The target was a DUF4143 domain-containing protein from Corynebacterium.

Target sequence: MLGANNQKLKEDLLTTGFLFESAVVHDLRIMVEALGGKIYHYRDSNGHEIDAVLTFPDGRWAAVEIKLGAKAALNAQDSLKKAVAQIKAAQPPAFLAIISGNGPTLTLGENTITFPLSSLGWHGK

Starting nanobody, numbered sequentially rather than by an antibody scheme: QVQLVESGGGLVQTGGSLRLSCAASGRTFSINNMGWFRQAPGKEREFVSSINWNSGIMFYANSVKGRFTISRDNAKNTVYLQMNSLKAEDTAVYYCAADTTEGSLRPEDEDFQYWGQGTQVTVSS

Every structure and outcome here came from computational prediction, and none was measured.

The first candidate carried the binder mutations N54G and S104G, and it ranked worse than the starting design. In CDR2, N54 had rested against target K38, whereas glycine only grazed target Y40. Position 104, in CDR3, made little contact either way. Nearby, binder P107 and E108 gained contacts while R106 left target Y42. The lost packing or the flexibility of two new glycines may have been responsible.

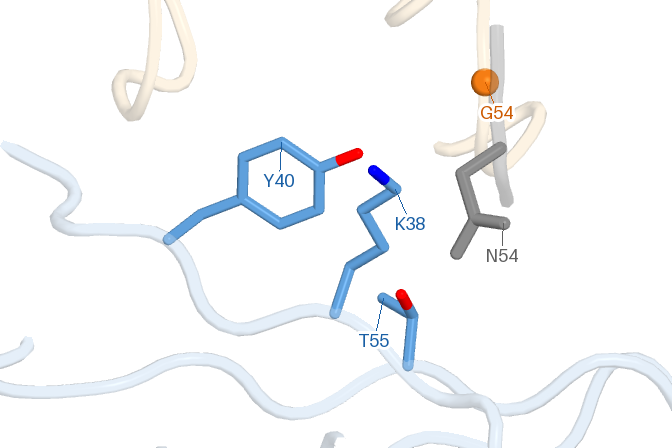
N54G beside target K38, Y40 and T55, with the old side chain in gray, the new residue in orange and the target in blue. Each close-up shows one of several predicted models, with close polar atoms joined by dashes; the discussion ignores those that don't recur across predictions.

G103S with S104T, also made on the starting design, reduced predicted binding. Serine kept the backbone-to-backbone hydrogen bond between position 103 and target H41 but lost glycine's additional bond to that residue. T104 stayed as peripheral as S104. The missing bond was a plausible cause, although the two mutations were not separated.

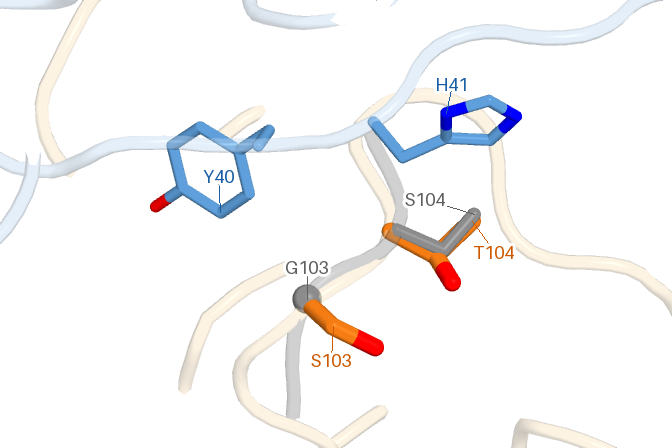
G103S and S104T next to target Y40 and H41.

Combining M58K and G103D gave a large predicted loss. Both original residues had bonded to the target's backbone, M58 at K88 and G103 at H41. The candidate could not be placed reliably on the target, so there were no new contacts to show which added charge, if either, was the problem.

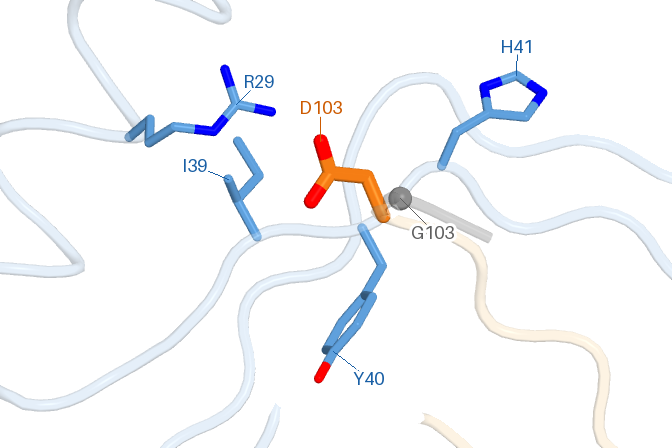
G103D with target R29, I39, Y40 and H41.

The pair G103M and P107F improved predicted binding. Methionine preserved the backbone pairing with target H41 and added a side chain that lay against target R29 and I39. P107 had made no consistent contact, but phenylalanine settled along target Y42, R43 and D44. Binder L105 also gained a backbone bond with target R43, and framework K65 a hydrogen bond to target Q86, while binder R106 left Y42 and sat near the similarly charged R43. Both larger side chains probably helped by covering unused surface along the target's strands. This candidate became the parent, the design on which further mutations were made.

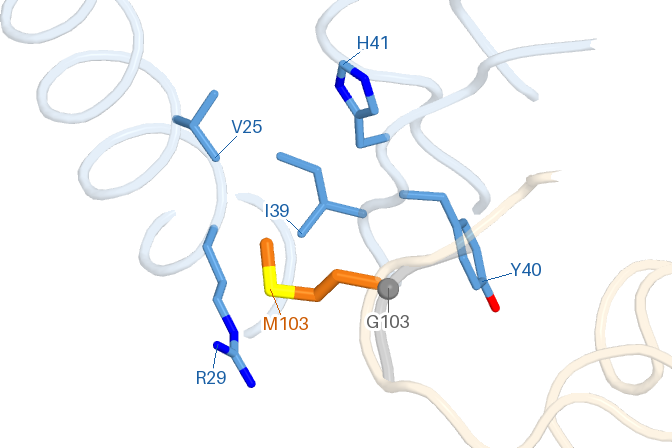
G103M among target V25, R29, I39, Y40 and H41.

With N52T and R106K, the next candidate ranked worse than the parent. Threonine still touched target Y40 but lacked asparagine's hydrogen bond to it, and K106 made no lasting contact. The whole binder shifted, making some new contacts but losing the backbone bond between its M58 and target K88 and the packing of its I57 against target W61. The N52 hydrogen bond may have helped to hold CDR2 in position.

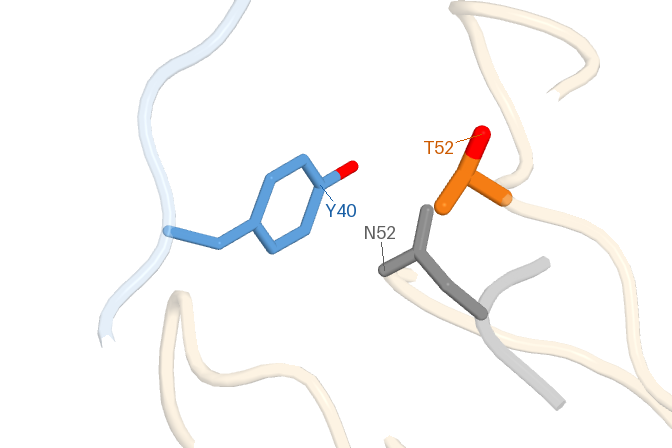
N52T alongside target Y40.

N54Y plus E102D sharply reduced predicted binding. In the parent, N54 leaned on target K38 and E102 formed a salt bridge with target R29. Tyrosine may have been too bulky, or aspartate too short to reach the arginine, but without a trustworthy model of the complex neither idea could be checked.

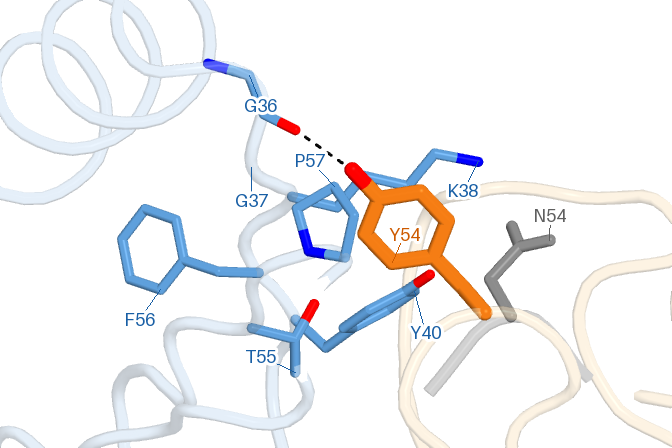
N54Y near target K38, Y40, T55 and neighboring residues.

A candidate bearing G56W and F107Y ranked far worse, and its placement was uncertain. G56 had only brushed target K88, while F107 had covered target Y42, R43 and D44. Replacing a loop glycine with tryptophan was chemically the more drastic step, but its effect could not be told apart from that of the new hydroxyl at 107.

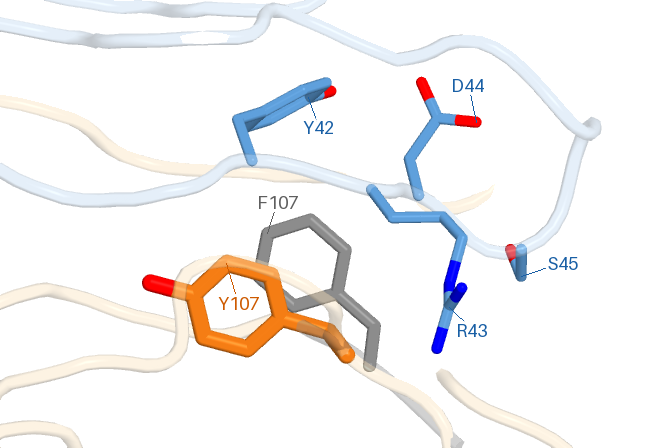
F107Y, laid onto the parent's pose, with target Y42, R43, D44 and S45.

M103V, made alone, caused a large predicted loss. Valine retained the backbone bond with target H41 but no longer reached target R29 or I39. This isolated the importance of the side chain at 103: a short residue that branches next to the backbone apparently could not cover the surface that methionine had.

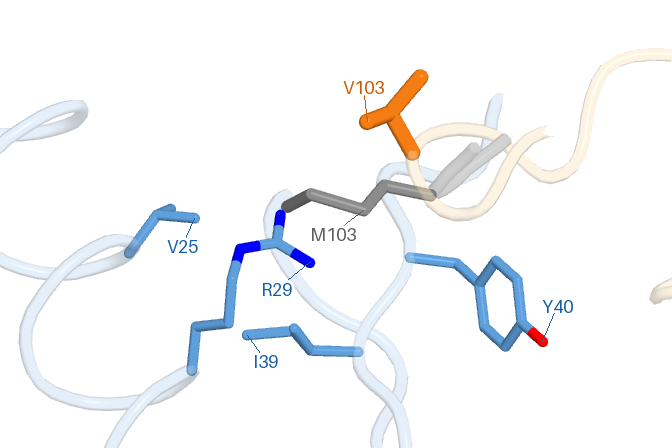
M103V with target V25, R29, I39 and Y40.

Predicted binding fell steeply with G56Q and L105Q, and no dependable binding arrangement emerged. L105 had nestled among target Y40, Y42 and V53 while its backbone paired with H41 and R43. A polar amide would be expected to suit that hydrophobic patch poorly. However, this candidate also removed G56, as an earlier large loss had, so a need for glycine there remained possible.

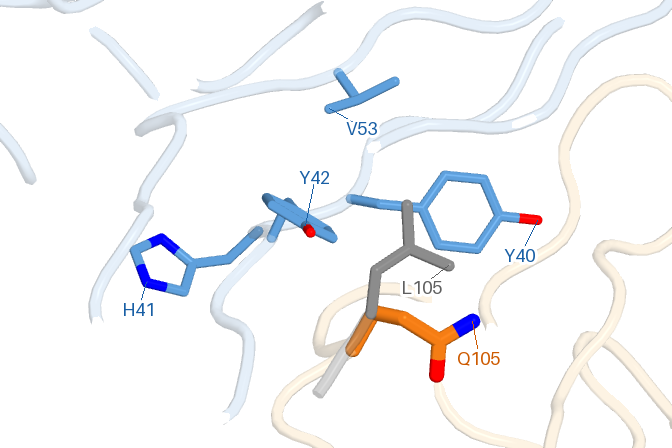
L105Q amid target Y40, H41, Y42 and V53.

The single mutation F107E ranked far worse than the parent and left the binder without a credible position on the target. It exchanged the ring that had lain against target Y42, R43 and D44 for a carboxylate. Loss of aromatic packing, perhaps compounded by repulsion from D44, was the likely reason.

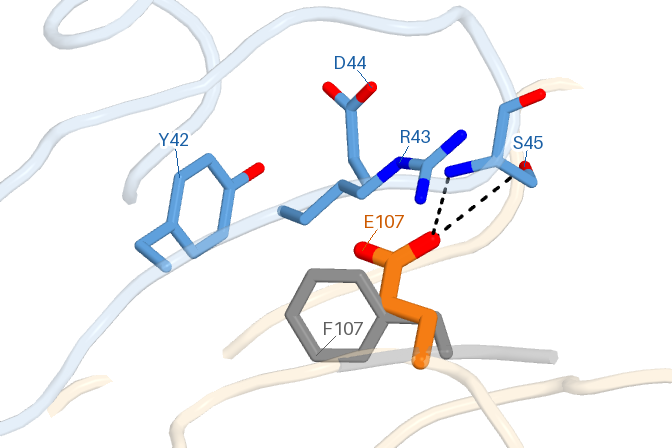
F107E beside target Y42, R43, D44 and S45.

N52V together with F107D greatly reduced predicted binding. Valine, like threonine before it, touched target Y40 without hydrogen bonding to it. D107 contacted target D44 and hydrogen bonded to S45, but gave up phenylalanine's contacts with Y42 and R43, although binder R106 now rested against R43. The new polar bonds evidently did not make up for what the two positions had lost.

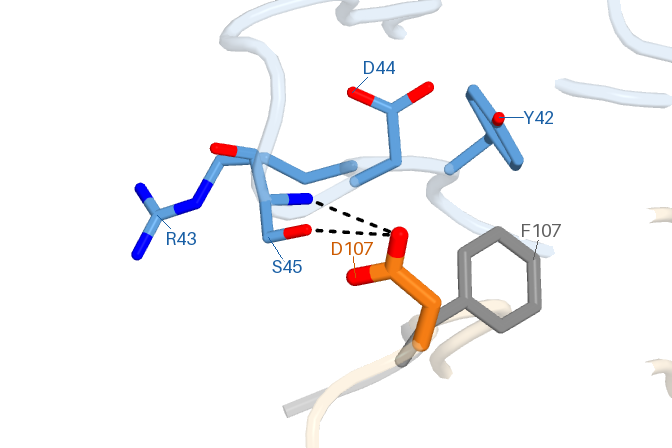
F107D and target Y42, R43, D44 and S45.

Introducing F59M and M103F produced a large predicted loss. F59 had contacted target Y42 and I87, and M103 target R29 and I39. The modelled complex was too uncertain to explain the result, and with both sites altered, neither mutation could be blamed individually.

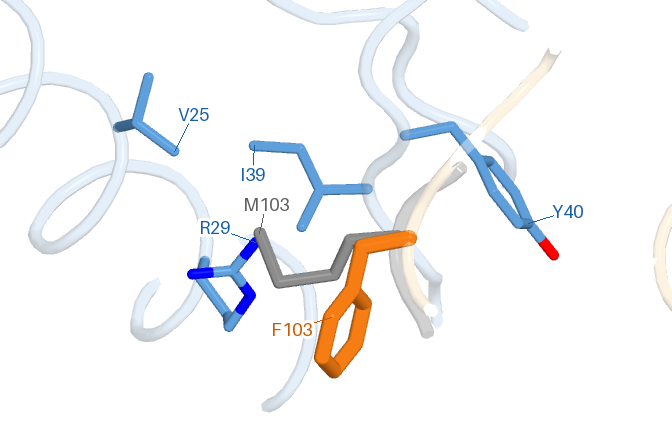
M103F near target V25, R29, I39 and Y40.

M103Y on its own ranked better and was carried into the new parent. Tyrosine kept methionine's contacts with target R29 and I39 and the backbone bond with H41, while binder F47 picked up a contact with target S45. The partners of position 103 were the same, so they did not explain the gain directly, though a broad ring may have fitted better against arginine and isoleucine. Since a ring was accepted here, the preceding loss probably reflected either F59M or phenylalanine's lack of a hydroxyl.

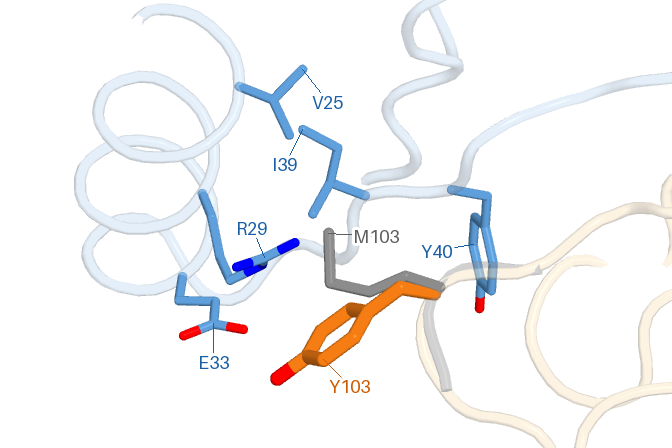
M103Y among target V25, R29, E33, I39 and Y40.

F59V and R106Q together reduced predicted binding. The smaller valine only skimmed target Y42, Q86 and I87, where phenylalanine had sat firmly against Y42 and I87. Glutamine removed a positive charge from beside target R43, but also lost arginine's packing against H41 and R43, and binder F47 left target S45. Any relief of repulsion seemed to be outweighed by lost contact.

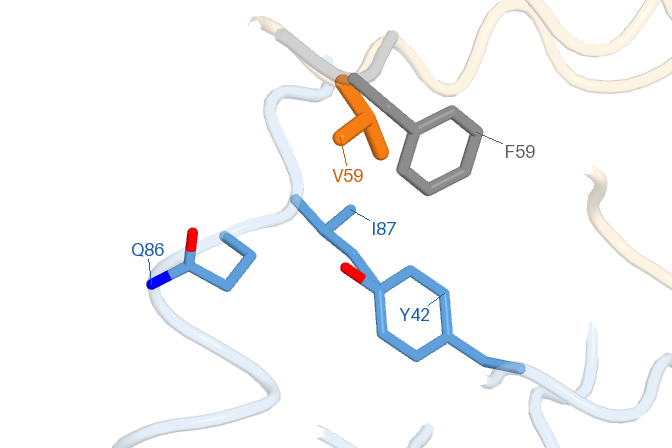
F59V next to target Y42, Q86 and I87.

I57L with S104N brought a predicted gain, and both mutations were kept. Leucine held isoleucine's contacts with target W61 and I87 and also reached A89. N104 remained at the margin of target Y40 and H41, but binder R106 gained hydrogen bonds to H41, and binder E108 bonded to target S45 as F47 moved off it. The benefit could have come from leucine's shape, a resettling of CDR3, or both.

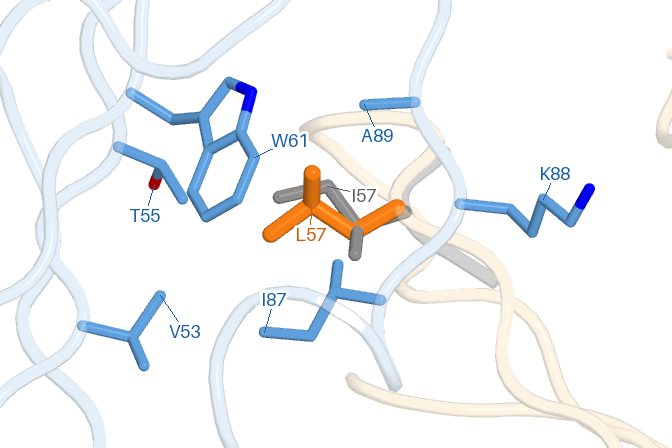
I57L with target V53, T55, W61, I87, K88 and A89.

That candidate was the best overall, differing from the start by I57L, G103Y, S104N and P107F. It ranked far better than the starting design, and its interface was predicted with confidence. In that model, binder Y103 also hydrogen bonded to target E33, and framework Y60 lay against target K88.

Final sequence: QVQLVESGGGLVQTGGSLRLSCAASGRTFSINNMGWFRQAPGKEREFVSSINWNSGLMFYANSVKGRFTISRDNAKNTVYLQMNSLKAEDTAVYYCAADTTEYNLRFEDEDFQYWGQGTQVTVSS

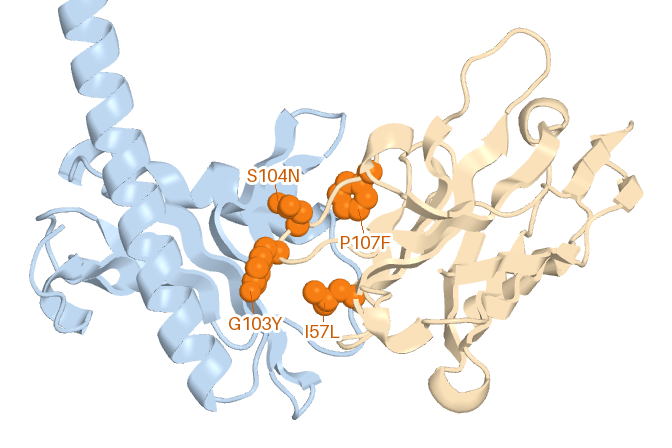
The whole final complex, with the target in pale blue, the binder in pale orange and the side chains that differ from the start as orange spheres.

For this target, the predictions favored a CDR3 whose backbone paired with target H41 and R43 through binder positions 103 and 105, with substantial side chains covering the surface around that strand. Position 103 did best with tyrosine, followed by methionine, both long enough to reach target R29 and I39. Leucine at 105 filled the patch formed by target Y40, Y42 and V53, and phenylalanine at 107 covered Y42 through D44. In CDR2, the favored arrangement had N52 hydrogen bonding to target Y40, leucine at 57 against W61, I87 and A89, the backbone of 58 paired with K88, and phenylalanine at 59 spanning Y42 and I87.

The clearest things to avoid, each tested alone, were a short branched valine at 103 and an acidic glutamate at 107. Paired mutations argued more tentatively against aspartate at either site, a polar residue at 105, removing the ring at 59, and replacing N52, N54, G56 or R106.